# Stepwise substitutions in a minibinder against a DUF1842 protein

The target was a DUF1842 domain-containing protein from Tenacibaculum.

Target sequence: MTTSTNTAVETIYYKGTMGFVPNLLATIVNFSLLVHPDDHTVSGTVRISDGTDKKTYVGKVSGTVYAAGVGEIVRVLHITGNIPADIKDAPLQLSFEANMALKADWNGEGGFSFLGKHEEGVPVKADVFKL

Starting minibinder sequence: NLETLSDEEIVEFLDLLIEGLYQRAKENPGGRDDKEEEEAVKEVVEEIAKKLGYSPKKKELLRKLGQIIYEIAKEKGMTFSELVEILARQ

Backbone model:
Amino acid sequence: MTTSTNTAVETIYYKGTMGFVPNLLATIVNFSLLVHPDDHTVSGTVRISDGTDKKTYVGKVSGTVYAAGVGEIVRVLHITGNIPADIKDAPLQLSFEANMALKADWNGEGGFSFLGKHEEGVPVKADVFKL
Amino acid sequence: NLETLSDEEIVEFLDLLIEGLYQRAKENPGGRDDKEEEEAVKEVVEEIAKKLGYSPKKKELLRKLGQIIYEIAKEKGMTFSELVEILARQ
Repeated sequence: MTTSTNTAVETIYYKGTMGFVPNLLATIVNFSLLVHPDDHTVSGTVRISDGTDKKTYVGKVSGTVYAAGVGEIVRVLHITGNIPADIKDAPLQLSFEANMALKADWNGEGGFSFLGKHEEGVPVKADVFKL
Repeated sequence: NLETLSDEEIVEFLDLLIEGLYQRAKENPGGRDDKEEEEAVKEVVEEIAKKLGYSPKKKELLRKLGQIIYEIAKEKGMTFSELVEILARQ
């Protein structure tokens, strides 16, 4: 048993995209997350671009990460948040939710819901940095 | 120090640092030796700290995070500019 890894705080900076890049008409979620494997928590920000109207939405998210064992998928990540927006001069908080099914290299597939849009099976491509 | 800052603050610092380093990389696309890259990190940290009024504690955190990103680039066998460009454009 390798208890030495459990005595060190491990924080992972996980930065990437969810969506069909480089499709200019697709909705793309750019995420910047801190992942804490020891307590299974995730938090950070997302930047959501809607290519059809060139609007960008930025907000805070939080969620969880857990181990999985389904085919090549070893990790499942779930985040939610309320994204501020100004629509026709009305400040709103827009619900955002996303799930990612990740391989050992932290790439994989995901899905998200935002502004009434629901995407499934979109690519997740990212980089991982241990802090 | 990281234990006194929220995850959201740490992400904000990292995103600001990456964007600043990306702009520096675009201004000098020929790459840099290791000493020049360390100086670029220091300069970006100072610019962000002055512009946003960062406390000495926040400035020190940003320096530490910049050094970690620099070290990761070296471990991946990438130039600093290549790694920063990837991070800034995802």

Every structure and effect reported here came from computational prediction, not measurement.

## Step 1: I86R and Q90H

The predicted interaction between the target and the I86R/Q90H variant benefited. On binder helix 4, I86 had only grazed target D127, whereas arginine lay against it and formed a salt bridge. At the binder's C terminus, H90 kept the glutamine's hydrogen bond to target D127, traded a backbone hydrogen bond with G16 for one with N30, and packed against K15. Both substitutions entered the working design, the best variant so far.

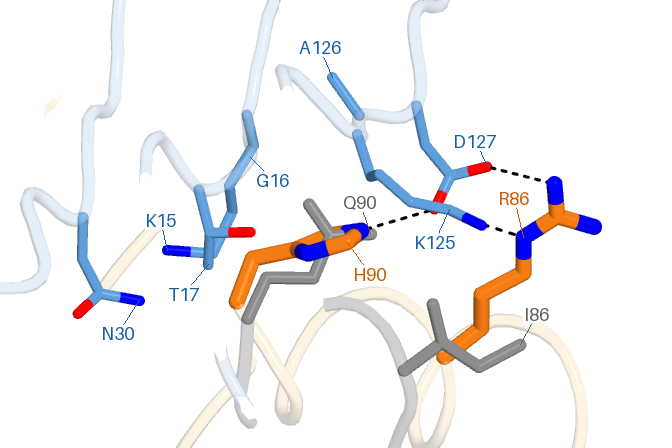
Q90H and I86R, with old side chains in gray, new ones in orange, and target residues including K15, G16, N30 and D127 in blue. These views use one predicted model apiece and draw its polar contacts as dashes; the text goes by what most predictions agree on, which may be fewer bonds.

## Step 2: E8L and L83F

Following E8L and L83F, the binder was predicted to hold the target much more tightly. On helix 1, L8 gave up the glutamate's salt bridge with target K60 but still packed against that lysine and also reached G44. Glycine leaves a strand's backbone exposed, which a nonpolar side chain can cover. On helix 4, L83 had no lasting contact in the working design, while the larger phenylalanine met target F129. Either change could explain the gain, and both were kept.

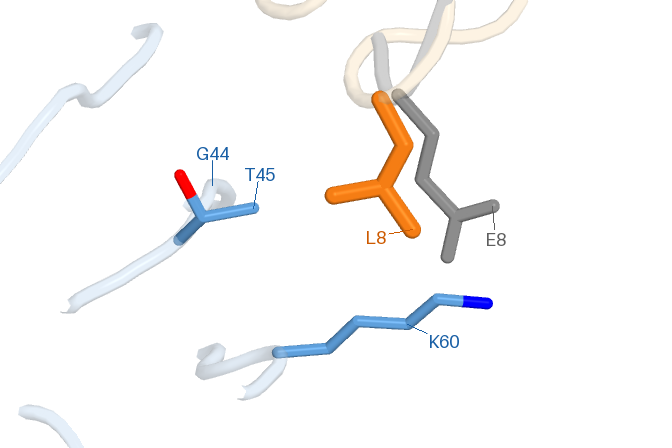
E8L beside target G44, T45 and K60.

## Step 3: V11I and D15P

Modelled binding after V11I and D15P was far weaker. On helix 1, V11 had rested against target S32 and L34, while D15 had hydrogen-bonded to Y13 and S32 and paired with K15. The variant could not be placed reliably on the target. Proline lacks the carboxylate and tends to disrupt helices, making it the likelier cause, although the bulkier isoleucine may have contributed. Neither was retained.

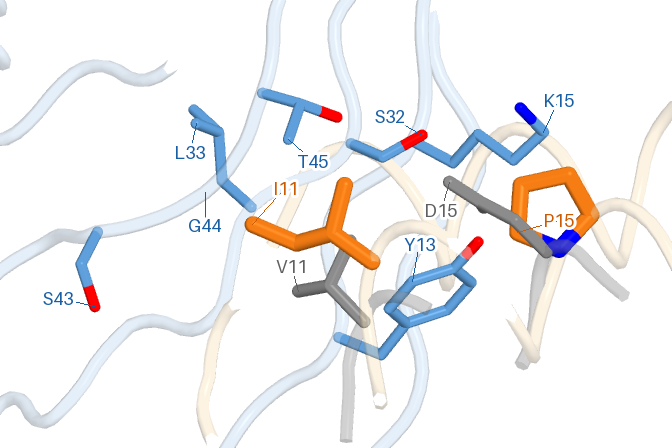
V11I and D15P overlaid on the earlier design's pose, near target Y13, K15, S32 and L33.

## Step 4: R86I

Computationally, the binder carrying R86I bound very unfavorably compared with the working design. Restoring isoleucine removed the salt bridge to target D127, and contacts from binder I68 to target F129 and binder H90 to target A126 also disappeared. This reversal isolated one half of step 1 and suggested that a long, positive side chain facing D127 mattered in itself. R86 stayed.

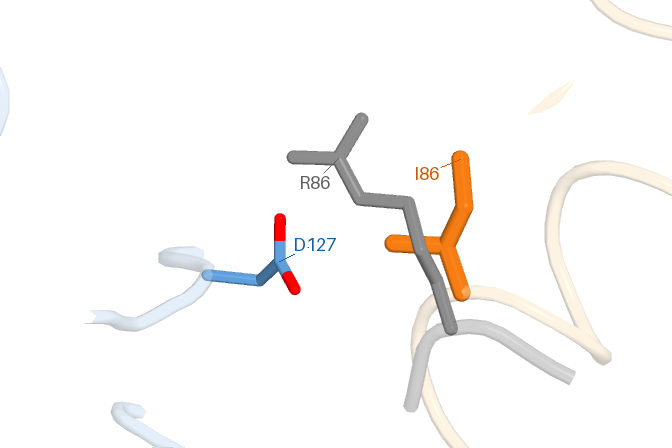
R86I opposite target D127.

## Step 5: D15N and L87K

The computed interaction between the target and the D15N/L87K variant suffered badly, and no dependable pose emerged. Asparagine resembles aspartate in shape but lacks the charge that had paired binder position 15 with target K15. On helix 4, lysine introduced a charge where L87 had lain against target D127 and the aromatic F129. Either could have been costly, and both were discarded.

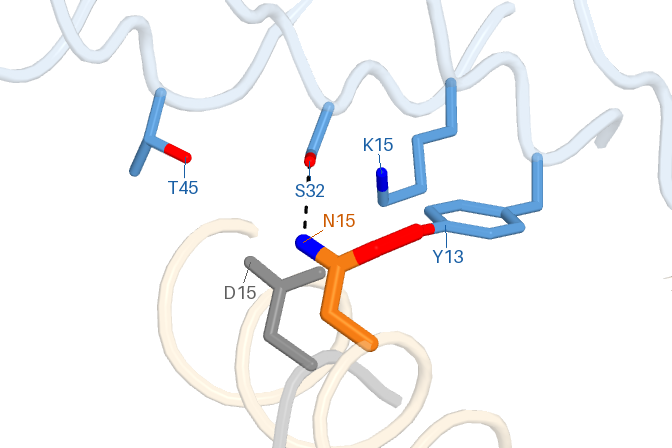
D15N with target Y13, K15, S32 and T45.

## Step 6: I18F

Following I18F, the binder was expected to bind less tightly. On helix 1, I18 had touched both Y13 and K15 of the target, but phenylalanine met only Y13. Binder L87 picked up the K15 contact, while losses elsewhere included the hydrogen bond from binder H90 to target T17. The rigid ring probably fitted this spot less well than the smaller, branched isoleucine, which remained.

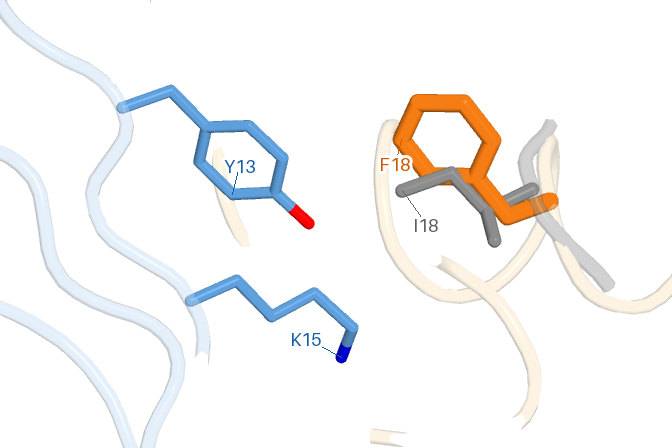
I18F next to target Y13 and K15.

## Step 7: E60D

Predicted binding after E60D was about the same. Neither residue at this helix 3 position made a persistent contact with the target, so shortening the side chain while preserving its charge presumably changed little. The working design kept E60.

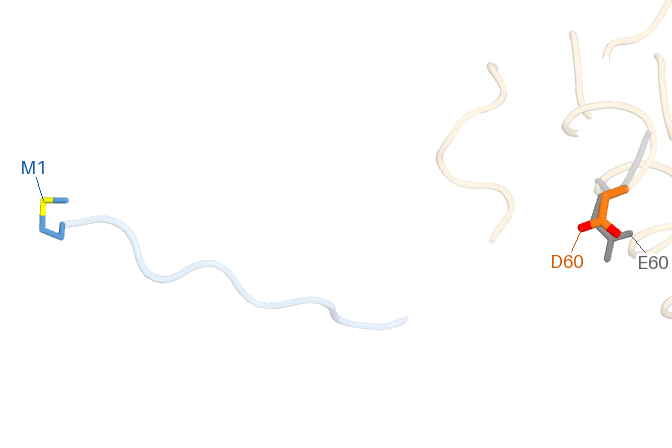
E60D with target M1.

## Step 8: E3D and R86I

Computationally, the binder carrying E3D and R86I compared very unfavorably with the working design. Position 3, in a binder loop, had no stable target contact before or after. I86 again forfeited the salt bridge with target D127, and hydrogen bonds to target S43 and T17 were lost elsewhere. Given step 4, R86I was probably enough to explain the decline. Neither substitution was adopted.

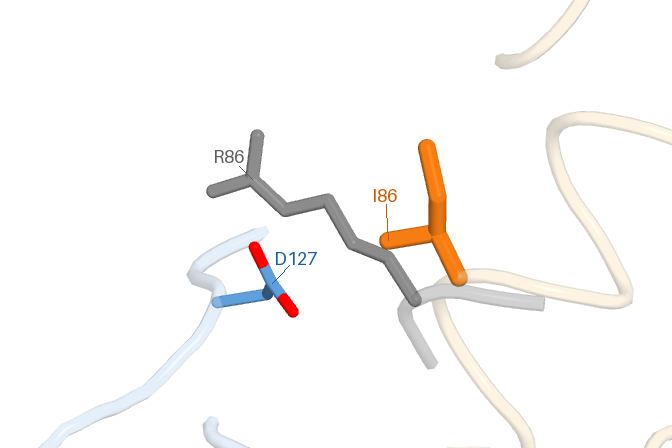
R86I beside target D127.

## Step 9: I18M and H90Q

The modelled interaction with the I18M/H90Q variant suffered greatly. Binder M18 left target Y13 and K15 for F129. Binder H90 had touched target K15, G16, A126 and D127 and hydrogen-bonded with T17, N30 and D127, but glutamine kept only the G16 contact. With two sites disturbed, the loss could not be assigned to one, and the pair was dropped.

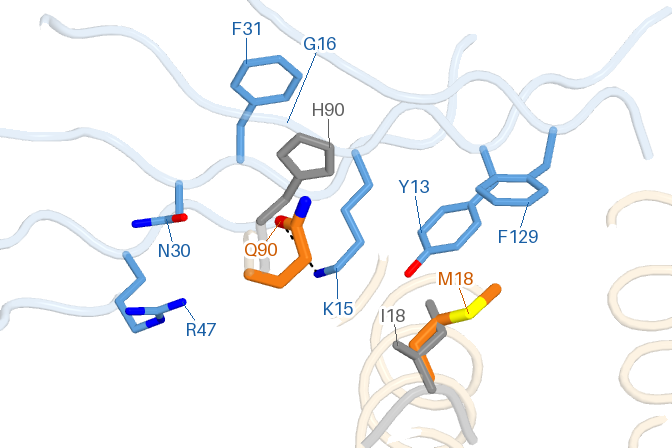
H90Q and I18M among target residues including Y13, K15, G16, N30 and F129.

## Step 10: D7M and L65K

Following D7M and L65K, the binder was predicted to bind far less tightly. On helix 1, methionine spread over more of the target, adding V35, T41 and V42, but lost the aspartate's hydrogen bonds to H36 and S43. On helix 3, lysine gave up the leucine's faint contact with target L131. Broader packing apparently could not offset the missing hydrogen bonds, the new charge, or both. The working design was unchanged.

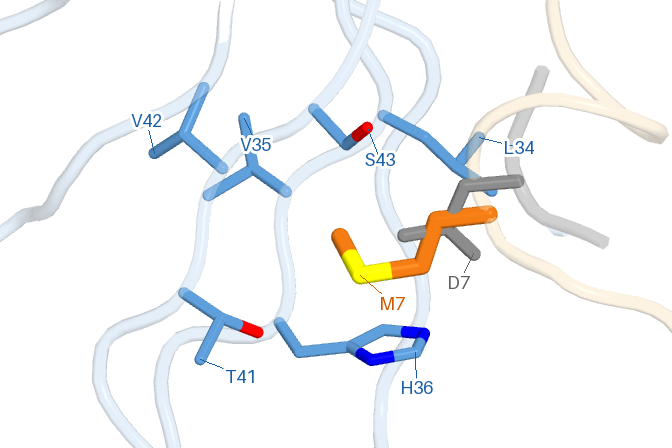
D7M against target L34, V35, H36, T41, V42 and S43.

## Step 11: F80L

Computed binding after F80L was stronger. Neither side chain at this helix 4 position engaged the target consistently. Elsewhere, binder V11 gained a contact with target L33, and binder I68 lost one with target F129. These contacts did not explain the improvement, though a shift in the binder's internal packing was one possibility. L80 joined the working design.

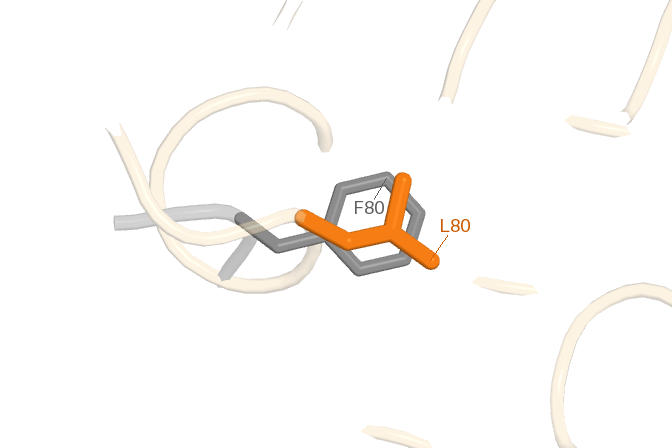
F80L, with no target residue near enough to be drawn.

## Step 12: L14Y and D15Y

Computationally, the binder carrying L14Y and D15Y bound much less favorably than the working design, and its position on the target was uncertain. Binder L14 had packed against target Y13 and L131, while D15 had hydrogen-bonded to Y13 and S32. Two large rings may have crowded this part of helix 1, and neither was kept. All three variants that replaced D15 lacked a reliable pose, although each carried a second substitution.

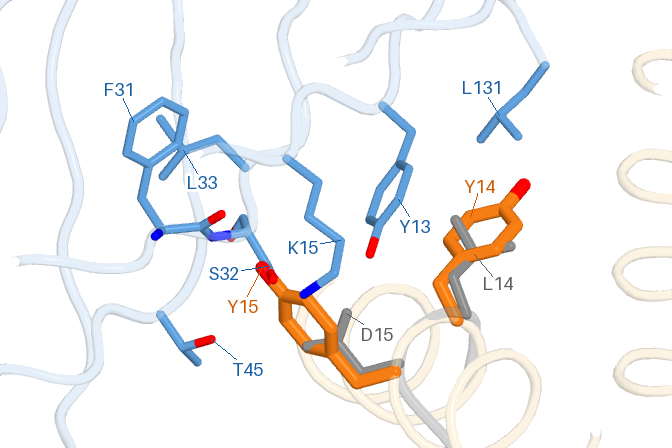
D15Y and L14Y overlaid on the earlier design's pose, near target Y13, K15, S32 and L131.

## Step 13: K76I and L87I

The predicted interaction with the K76I/L87I variant suffered heavily. On helix 3, position 76 went from brushing target V128 to brushing F129. Binder I87 kept the leucine's contact with target F129 and added K15, and binder R89 gained a salt bridge to target D127. However, binder I18 lost target Y13, and H90 lost its hydrogen bond to T17. Isoleucine branches closer to the backbone and may have displaced its neighbors, but the contacts gave no clear cause. Both substitutions were set aside.

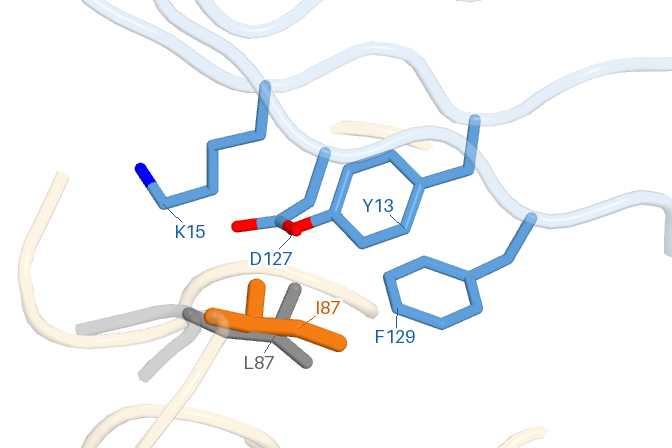
L87I with target Y13, K15, D127 and F129.

## Step 14: R86F and H90Q

Following R86F and H90Q, the binder was expected to hold the target far less tightly. Binder F86 still lay against target D127 but could not pair with its charge. Binder Q90 retained only a hydrogen bond to that aspartate. The result fitted a need for charge as well as bulk at position 86, though losing histidine may also have counted. R86 and H90 remained.

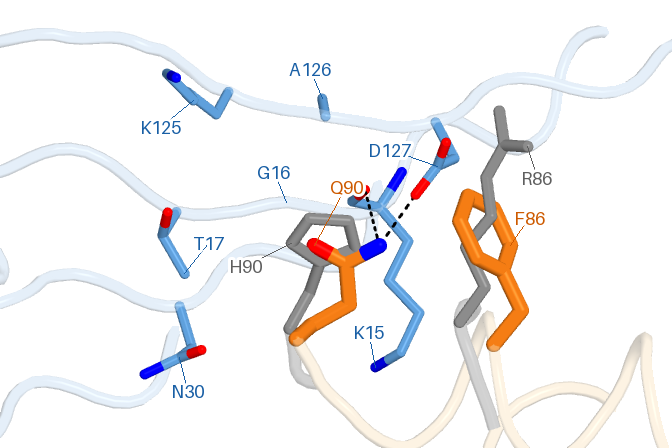
H90Q and R86F near target residues including G16, T17, N30 and D127.

## Step 15: D7L

Modelled binding after D7L was much weaker. Leucine still touched target L34 and H36, but lost the hydrogen bond to H36 and the contact with S43. Since the two side chains are similarly branched, this single substitution pointed to polarity as what binder position 7 needed, consistent with step 10. D7 was retained.

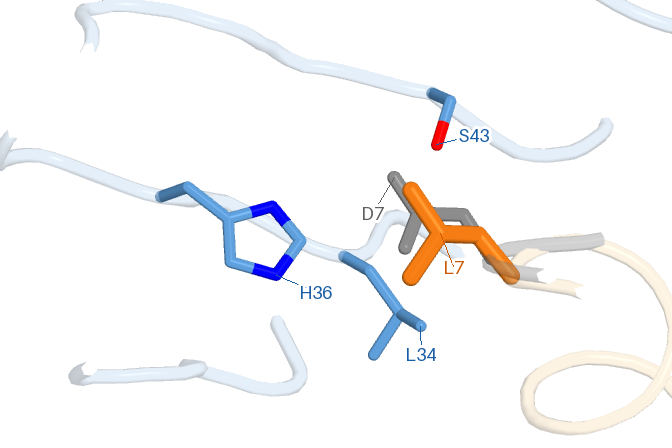
D7L beside target L34, H36 and S43.

## Step 16: I18Q and H90E

Computationally, the binder carrying I18Q and H90E fared far worse than the working design. The polar Q18 lost target Y13 and only skimmed K15. Binder E90 touched just target N30, with none of the histidine's hydrogen bonds, perhaps because target D127 repelled its negative charge. Neither substitution was carried forward.

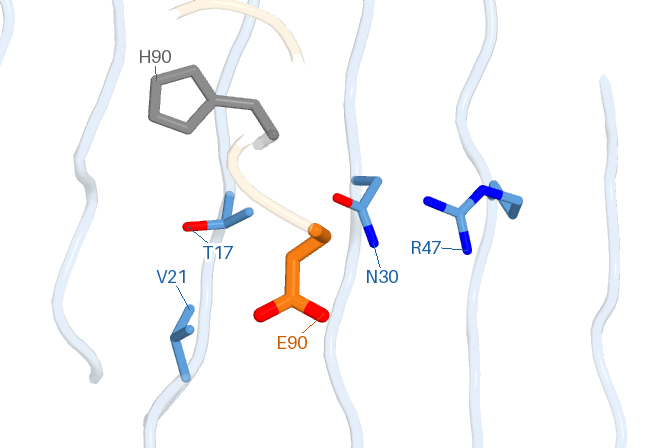
H90E, with the old binder overlaid on the new pose, near target T17, V21, N30 and R47.

## The resulting design

The best design overall came from step 11 and carried E8L, F80L, L83F, I86R and Q90H. Its interface was modelled with confidence, and its predicted binding was far better than that of the start.

Final sequence: NLETLSDLEIVEFLDLLIEGLYQRAKENPGGRDDKEEEEAVKEVVEEIAKKLGYSPKKKELLRKLGQIIYEIAKEKGMTLSEFVERLARH

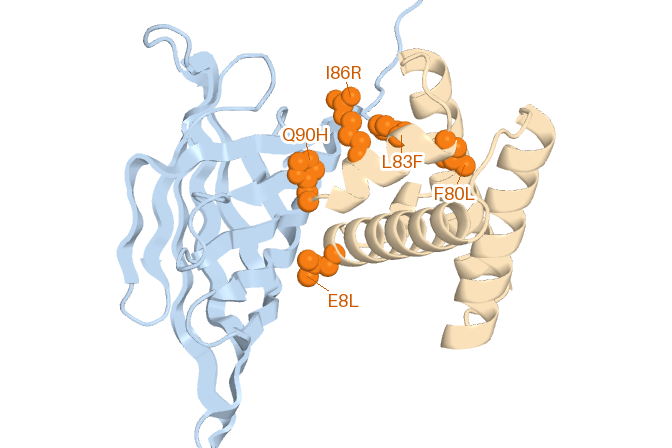
The whole final complex, with the target in pale blue, the binder in pale orange, and side chains that differ from the start as orange spheres.

## What this target wants from a binder

The predictions favored a binder that covered the target's strands mainly with helices 1 and 4 and its C terminus. Single substitutions gave the clearest support to three contacts: a positive R86 against target D127, a hydrogen-bonding D7 at target H36, and a branched, nonpolar I18 against target Y13 and K15. Leucine was also preferred to phenylalanine at binder position 80, apparently indirectly.

Paired substitutions gave less certain support to a small, acidic D15 at target Y13 and S32, and to H90 bridging target T17, N30 and D127. Nonpolar side chains completed the favored interface: binder L8 on target G44 and K60, I10 and V11 around target L34, L14 on target Y13 and L131, and I72, F83 and L87 around target F129.

The predictions disfavored nonpolar replacements at binder positions 7 and 86 and phenylalanine at 18, along with every paired variant that gave up D15, L87 or H90. Touching more of the target was not enough to improve predicted binding.